# Mutating a minibinder against a VOC family protein

Target, a VOC family protein from Streptosporangiales (possibly a single domain of it): MVRIPTVEERAMPGIYPIIGYRDAPAMIDWLCRVFGFERHAVIDGDGGLITHAELTLGADAVVMLGSIQNDTFGLRVPREIQALTGGVYVAVEDPTAHYERARAEGAEIVQELTGNGFGLRYTALDPEGQLWGFGDYRPAPPSA

Starting binder, 64 residues: QEKTVEELLEELKRENGFLAFQVRSSYKKYLDSGKDPDREKRLKRILRKAIELAKERRREREQQ

Computed backbone of the complex, before any changes:
């Protein structure tokens, strides 16, 4: 059966984190190795900087990132300011396997894999101090 | 034929304003350097890659 997408499916908003990193090339490598992201697009810049990168996890999860350049926003990384103002949660099919990979690759685990009313999840910091959660809870979309 | 930085930037803006914004720091550095030839070469490479990505993403959207 040929399925024709509805207007709502084609127009639905997407949410895509944009993360600034001090060493974006190293962080792309780390995110791919430790969390299993794949490079979907990488635009290099001057002196080894990353102008824009898109990493995917599975079919639908995309994170955007690039090198911090003190031009417009004055970005800092969490380790520089010793603080967090947010984090990225990624719903994954198998949080146990994801956790075991991250732990084996040496990720800094701040909450071990555990279950609660929101399913299985764990939380880790990347080398620049960004907070990442991975779990099997998927927020329900609004009813059409 | 060789397009200028400004021609490439305008092409990128027409294709994808988001990616055009992402190139802003490299363009500012190019201008601040007095349009240094080495920076010009690197910036054209960045712009061509961004234009290629913009067109690829447009084709993917049109095929969904």
């Amino acid at each position: 059966m040929v399925r024709i997408p509805t207007v709502e499916e084609r127009a639905m908003p997407g949410i895509y984190p944009i993360i600034g990193y001090r060493d974006a090339p190293a962080m792309i490598d780390w995110l791919c190795r430790v969390f299993g992201f794949e490079r979907h697009a990488v635009i290099d810049g001057d002196g080894g900087l990353i102008t824009h990168a898109e990493l995917t996890l599975g079919a639908d999860a995309v994170v955007m990132l690039g090198s911090i350049q003190n031009d417009t926003f004055g970005l800092r990384v969490p380790r520089e300011i010793q603080a967090l103002t947010g984090g990225v949660y990624v719903a994954v099919e198998d949080p146990t396997a994801h956790y075991e990979r991250a732990r084996a690759e040496g990720a800094e685990i701040v909450q071990e894999l555990t279950g609660n009313g929101f399913g299985l999840r764990y939380t880790a910091l990347d080398p620049e101090g960004q907070l990442w959660g991975f779990g099997d809870y998927r927020p329900a979309p609004p009813s059409a | 034929q060789e397009k200028t930085v400004e021609e490439l930037l305008e092409e990128l803006k027409r294709e994808n304003g988001f990616l055009a914004f992402q190139v802003r720091s490299s363009y500012k550095k190019y201008l601040d350097s007095g349009k240094d030839p080495d920076r010009e070469k690197r910036l054209k490479r960045i712009l061509r890659k961004a234009i290629e990505l913009a067109k690829e993403r447009r084709r993917e959207r049109e095929q969904q």

The target's site spans strand residues, including Ile18, His40, Ile43 to Asp46, Thr51, His52 and Met64 to Gly66, and a loop containing Gln69, Asn70 and Phe73. The binder faces it with helices 2 and 3.

Every structure and binding effect here is computed, not measured. Mutations are always in the binder, and each candidate is made from, and compared with, the best design so far.

## p.Phe21Tyr and p.Arg24His

Q: On helix 2, Phe21 packs against target Phe73 and Arg24 forms a salt bridge with target Asp71. How do tyrosine and histidine fare?

A: Predicted affinity is lower, and the binder cannot be placed with confidence. Histidine, shorter and mostly neutral, may be unable to keep the salt bridge. The starting design stays.

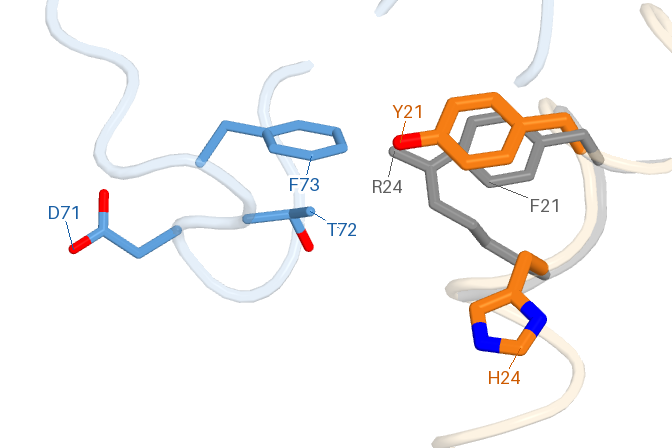
p.Phe21Tyr and p.Arg24His near target Asp71, Thr72 and Phe73, with old side chains gray, new ones orange and target residues blue. The close-ups each come from a single predicted structure, whose polar contacts are dashed; the text counts only contacts that most of the models share.

## p.Phe18Tyr and p.Arg42Leu

Q: Phe18 on helix 2 rests on target Ile18, His52 and Met64, while Arg42 on helix 3 pairs with target Asp46. What do tyrosine and leucine do?

A: Computed binding drops sharply, with no reliable pose. A hydroxyl may be costly in the largely nonpolar patch around position 18. Neither mutation is kept.

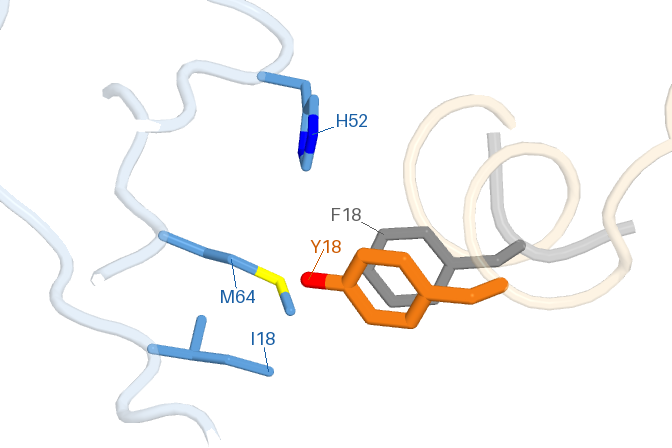
p.Phe18Tyr with target Ile18, His52 and Met64.

## p.Phe18Gln and p.Arg42Lys

Q: What if the same Phe18 becomes glutamine, and lysine replaces Arg42 opposite target Asp46?

A: This candidate comes out far behind in the prediction and is dropped; its placement is uncertain. Since lysine preserves the charge, losing the hydrophobic ring is the likelier cause.

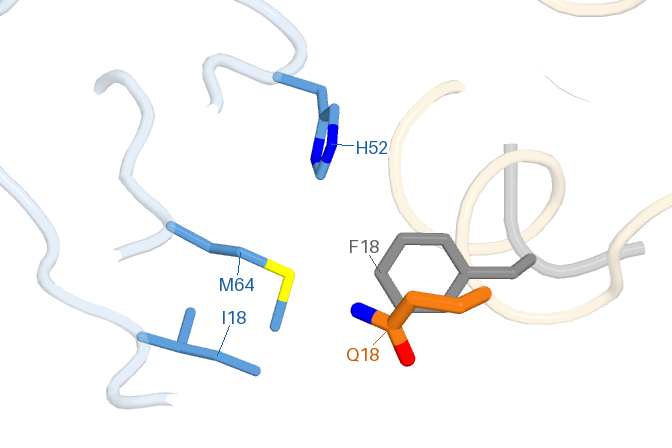
p.Phe18Gln with target Ile18, His52 and Met64.

## p.Gln22Arg and p.Ser26Glu

Q: On helix 2, Gln22 hydrogen-bonds to target His52 and Ser26 grazes target Thr51. What follows from arginine and glutamate?

A: Predicted affinity is higher, and both are carried forward. Arg22 keeps the bond to target His52, packs against it and also bonds to the backbone of target Leu65. Glu26 packs on target Thr51 and hydrogen-bonds to it and to Gln69. Longer side chains probably reach partners the originals could not.

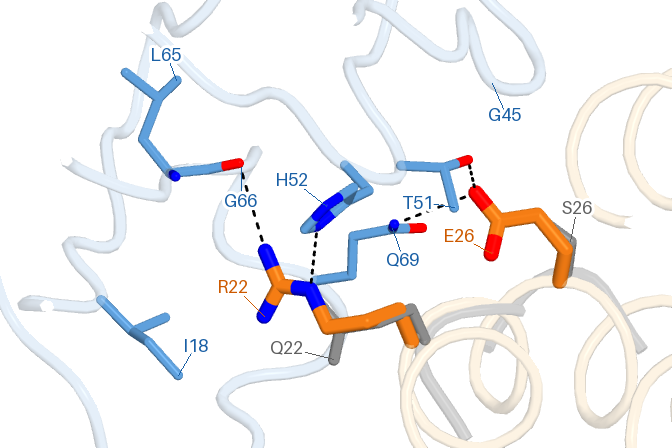
p.Gln22Arg and p.Ser26Glu with target Thr51, His52, Leu65 and Gln69.

## p.Arg42Tyr and p.Ile46Tyr

Q: Arg42 pairs with target Asp46, and Ile46, a turn along helix 3, lies against target Gly45. How do two tyrosines compare?

A: They are predicted to destabilize the complex greatly and are discarded. No dependable pose emerges; the rings may be too bulky so near the target's backbone.

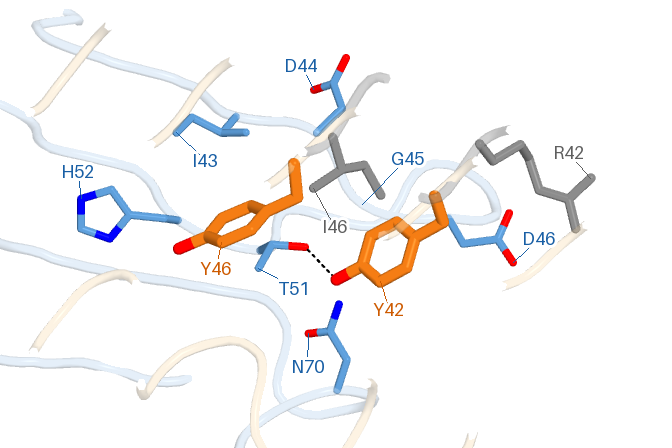
p.Ile46Tyr and p.Arg42Tyr beside target Gly45 and Asp46.

## p.Arg22Glu and p.Arg24Lys

Q: Arg22 bonds to target His52 and the Leu65 backbone, and Arg24 now leans on target Phe73. What happens with glutamate and lysine?

A: Computed binding falls steeply, leaving the pose in doubt. Glutamate cannot donate a hydrogen bond to a backbone carbonyl as arginine can, which may explain the loss. Both arginines remain.

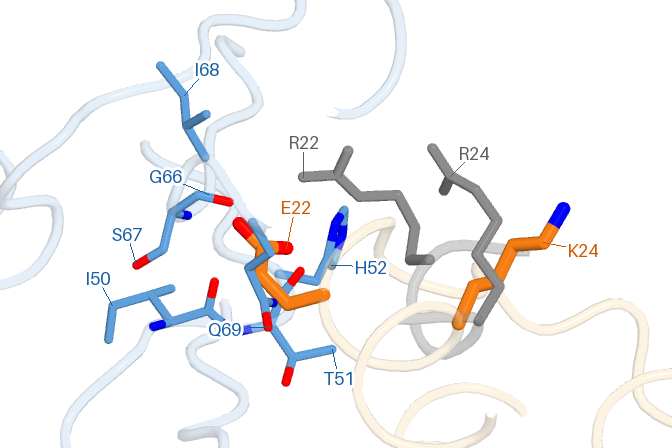
p.Arg22Glu and p.Arg24Lys, laid onto the earlier design's pose, near target Thr51, His52 and Gly66.

## p.Phe21Asp and p.Lys29Ser

Q: Phe21 touches target Phe73, and Lys29, further along helix 2, hydrogen-bonds to target Gln69. What do aspartate and serine change?

A: The pair is predicted to be about neutral and is not adopted. Neither new residue holds a steady contact, and binder Phe18 leaves target His52. The lost contacts appear to contribute little in this design.

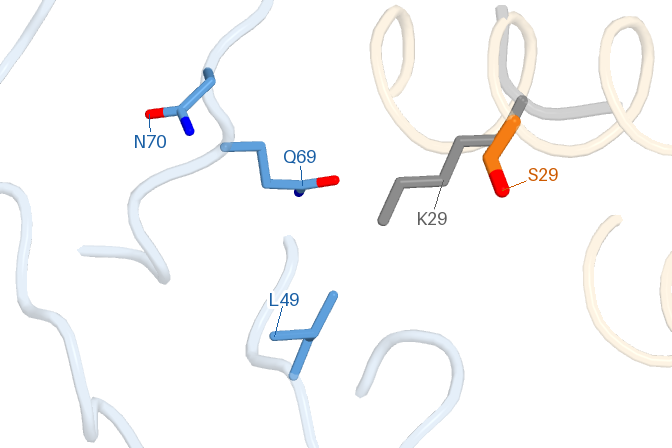
p.Lys29Ser near target Leu49, Gln69 and Asn70.

## p.Arg39Lys and p.Arg42Val

Q: Both helix 3 arginines form salt bridges with target Asp46. What results from lysine at 39 and valine at 42?

A: The candidate comes out ahead in the prediction and becomes the best design so far. Lys39 keeps a salt bridge to target Asp46, and Val42 packs against that residue. Binder Arg45 gains hydrogen bonds to the backbone of target Asp44 and Gly45. One positive partner may be enough for the aspartate, with valine letting the helix settle closer.

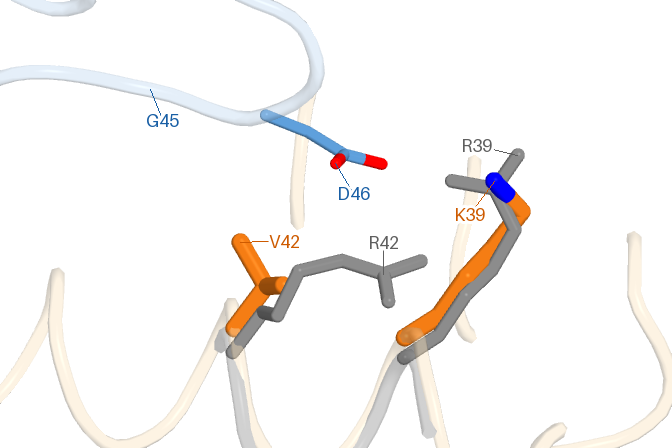
p.Arg42Val and p.Arg39Lys with target Gly45 and Asp46.

## p.Lys28Asn and p.Ile46Trp

Q: Lys28 on helix 2 has no lasting target contact, while Ile46 sits on target Gly45. How do asparagine and tryptophan fare?

A: They are predicted to be strongly deleterious and are set aside, with no trustworthy pose. As with tyrosine, a large ring at 46 probably crowds the target.

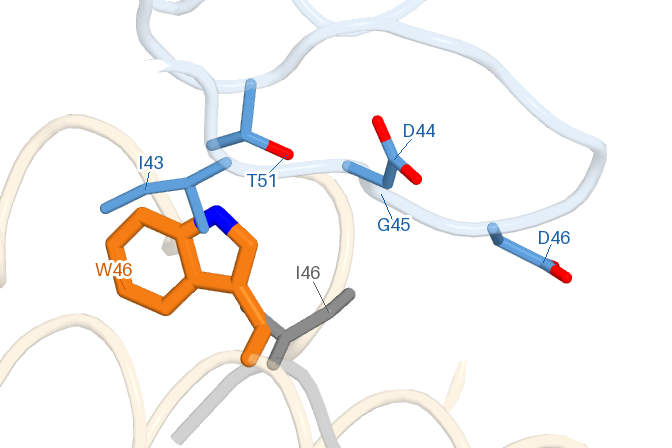
p.Ile46Trp beside target Ile43 to Asp46 and Thr51.

## p.Phe21Met and p.Ser25Ala

Q: Phe21 and Ser25 meet the target's loop at Phe73 and Gln69, respectively. What about methionine and alanine?

A: Computed binding goes up, so both are kept. Met21 still packs on target Phe73, Ala25 rests on target Asn70, and binder Arg22 now touches Phe73 too. Methionine's flexibility and alanine's preference for helices may improve the fit.

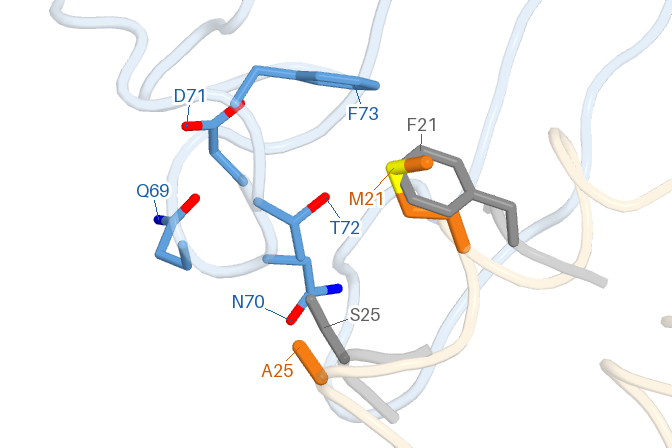
p.Ser25Ala and p.Phe21Met along target Gln69 to Phe73.

## p.Ala50Leu and p.Leu53Gln

Q: On helix 3, Ala50 brushes target Ile43 and Leu53 packs on target Ala41. What do leucine and glutamine bring?

A: Predicted affinity is much lower, the binding arrangement is unresolved, and both are rejected. Leucine may overfill a tight space, or glutamine may weaken a hydrophobic contact.

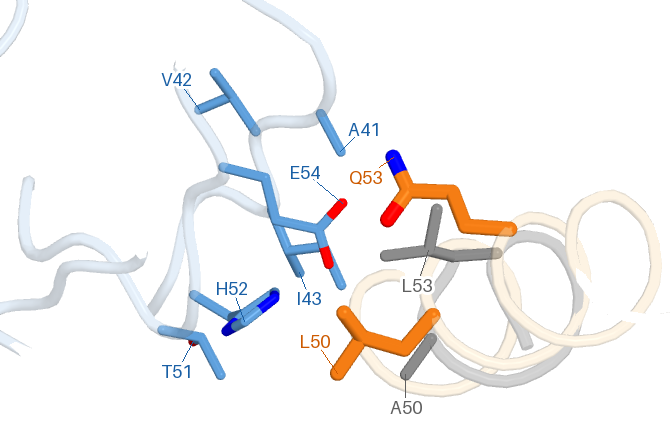
p.Leu53Gln and p.Ala50Leu, laid onto the earlier design's pose, near target Ala41 and Ile43.

## p.Glu26His and p.Lys29Tyr

Q: Glu26 now hydrogen-bonds to target Thr51 and Asn70, and Lys29 to Asn70. How do histidine and tyrosine compare?

A: The candidate falls far behind in the prediction and is dropped. His26 keeps both bonds, Tyr29 bonds to the backbone of target Gln69 instead, and binder Lys39 loses its salt bridge with target Asp46. These modest shifts do not fully explain so large a loss.

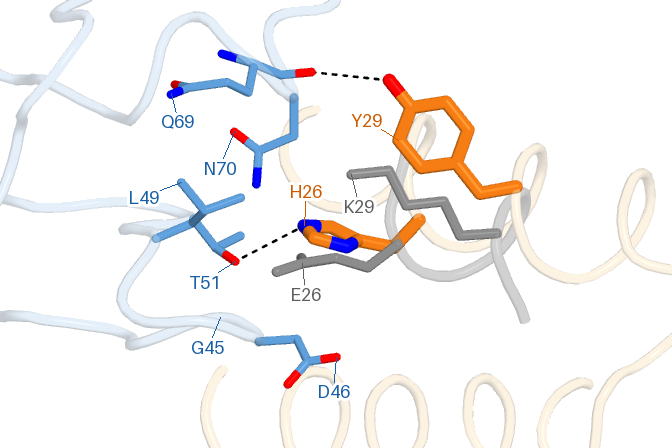
p.Glu26His and p.Lys29Tyr with target Thr51, Gln69 and Asn70.

## p.Lys28Glu and p.Leu47Ile

Q: Neither Lys28 on helix 2 nor Leu47 on helix 3 touches the target steadily. What is the effect of glutamate and isoleucine?

A: The pair is predicted to stabilize the complex and is carried forward. Neither new residue makes a steady contact, although binder Phe18 gains one with target Phe73. The effect may be indirect, through helix packing or overall charge.

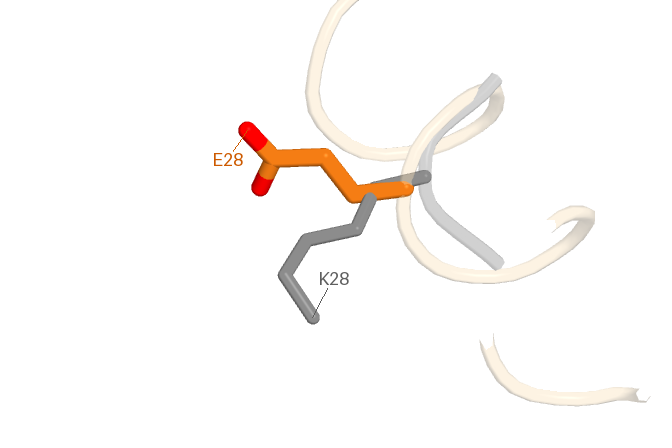
p.Lys28Glu, with no target residue close enough to draw.

## p.Arg22Gln and p.Val42Arg

Q: Arg22 engages target His52, Leu65 and Phe73, and Val42 lies on target Asp46. What if both revert to their starting residues?

A: Computed binding goes down a long way, so neither reversion is kept. Arg42 regains its salt bridge, but Gln22 holds only target His52. Binder Phe18 shifts from target Phe73 to His52, and binder Glu26 loses target Asn70. Arginine at 22 seems to help organize the surrounding contacts, though position 42 may share the blame.

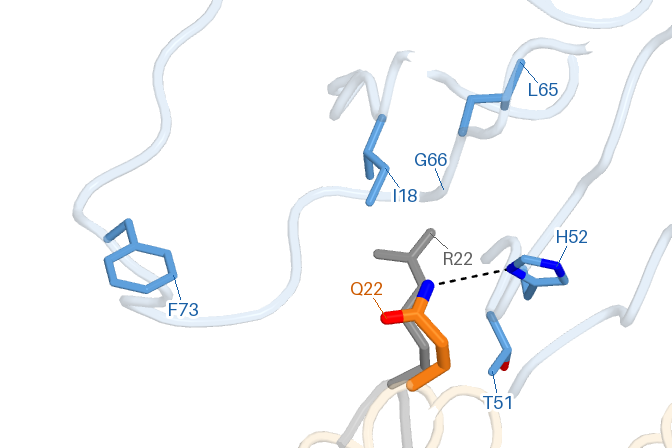
p.Arg22Gln with target His52, Leu65 and Phe73.

## p.Arg22Phe and p.Arg57Tyr

Q: Arg22 bonds to target His52 and Leu65, while Arg57, late in helix 3, bonds to target His40 and pairs with Glu54. How do phenylalanine and tyrosine do?

A: Predicted affinity is far lower, and the arginines stay. Phe22 packs on target Ile18, His52 and Phe73 without hydrogen bonds. Binder Phe18 loses target Ile18 and Phe73, and binder Leu19 loses His52, suggesting that the new ring displaces its neighbours. Tyr57 hydrogen-bonds to both former partners but cannot form a salt bridge.

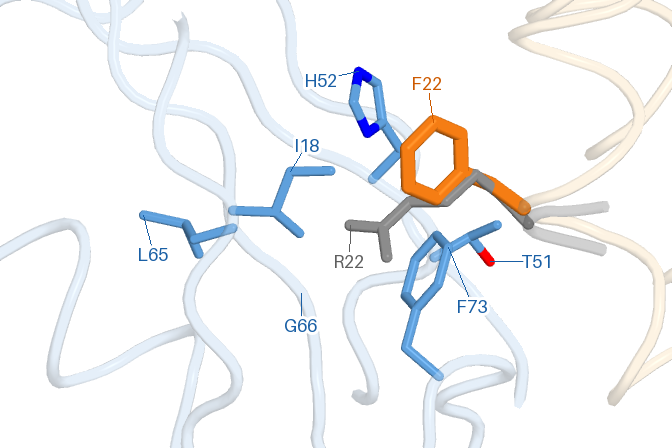
p.Arg22Phe with target Ile18, His52, Leu65 and Phe73.

## p.Leu19Gln and p.Glu26Asn

Q: Leu19 on helix 2 packs against target His52, and Glu26 bonds to target Thr51, Asn70 and the Asp46 backbone. What happens with glutamine and asparagine?

A: The pair is predicted to be highly deleterious and is discarded; the binder's position is unclear. Asparagine may be too short to span those partners, and glutamine may pack less well than leucine.

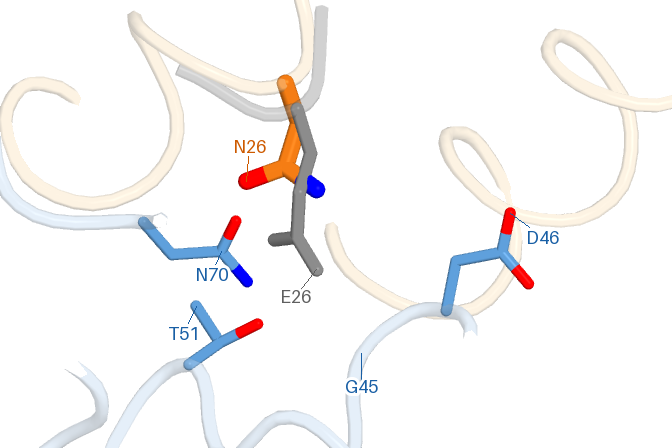
p.Glu26Asn near target Asp46, Thr51 and Asn70.

## p.Arg24Lys and p.Glu26Ser

Q: Arg24 now only skims target Thr72, while Glu26 has its three hydrogen-bond partners. What do lysine and serine do?

A: Computed binding goes down, and neither is adopted. Lys24 skims the same threonine, but Ser26 merely brushes target Thr51 and Asn70. The missing hydrogen bonds are the likely cause.

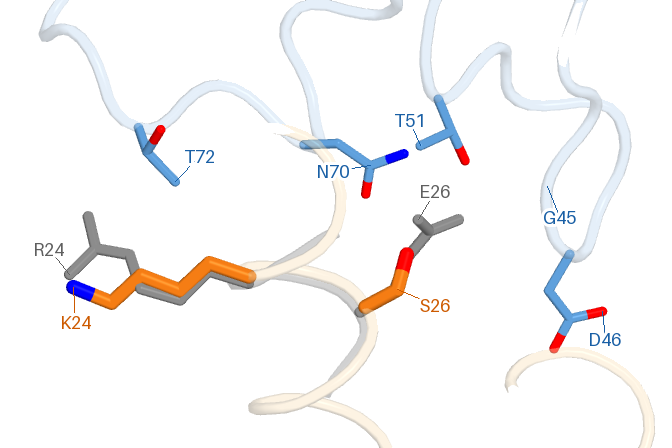
p.Glu26Ser and p.Arg24Lys with target Thr51, Asn70 and Thr72.

## p.Glu26Ser and p.Arg45Asn

Q: Glu26 links target Asp46, Thr51 and Asn70, and Arg45 on helix 3 bonds to the backbone of target Asp44. How do serine and asparagine fare together?

A: They are predicted to destabilize the complex severely and are not kept. Ser26 only grazes target Thr51, Asn45 has no steady contact, and binder Phe18 and Arg22 both leave target Phe73. The loss exceeds that of the previous serine candidate, hinting that Arg45 matters too.

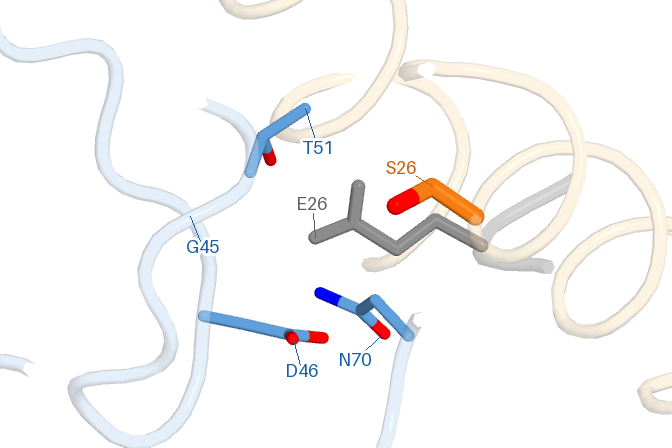
p.Glu26Ser near target Gly45, Asp46, Thr51 and Asn70.

## What this target wants from a binder

The best design overall carries p.Phe21Met, p.Gln22Arg, p.Ser25Ala, p.Ser26Glu, p.Lys28Glu, p.Arg39Lys, p.Arg42Val and p.Leu47Ile. It comes out far ahead of the start in the prediction, with a confidently modelled interface.

Final binder: QEKTVEELLEELKRENGFLAMRVRAEYEKYLDSGKDPDKEKVLKRIIRKAIELAKERRREREQQ

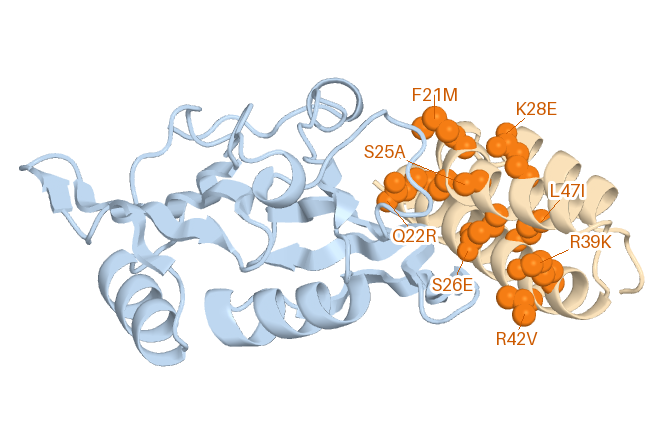
The whole final complex, with the target pale blue, the binder pale orange and side chains that differ from the start as orange spheres.

Mutations came in pairs, so individual roles are inferred. On binder helix 2, the predictions favor hydrophobic Phe18 against target Ile18, Met64 and Phe73, with Leu19 on target His52. They also favor two long, charged side chains: Arg22, reaching target His52 and the Leu65 backbone, and Glu26, linking target Asp46, Thr51 and Asn70. Flexible Met21 and small Ala25 suit the target's loop, though binder positions 21 and 29 show some tolerance.

On helix 3, the predictions favor Lys39 and compact Val42 at target Asp46, Arg45 at the target's Asp44 backbone, and aliphatic Ile46 and Leu53 on target Gly45 and Ala41. Binder Arg57 supplies a positive charge for target Glu54.

They argue against polar groups at binder position 18, replacing Arg22, shortening Glu26 and placing large rings at 46. An extra salt bridge or aromatic contact need not raise predicted affinity when neighbouring contacts are lost with it.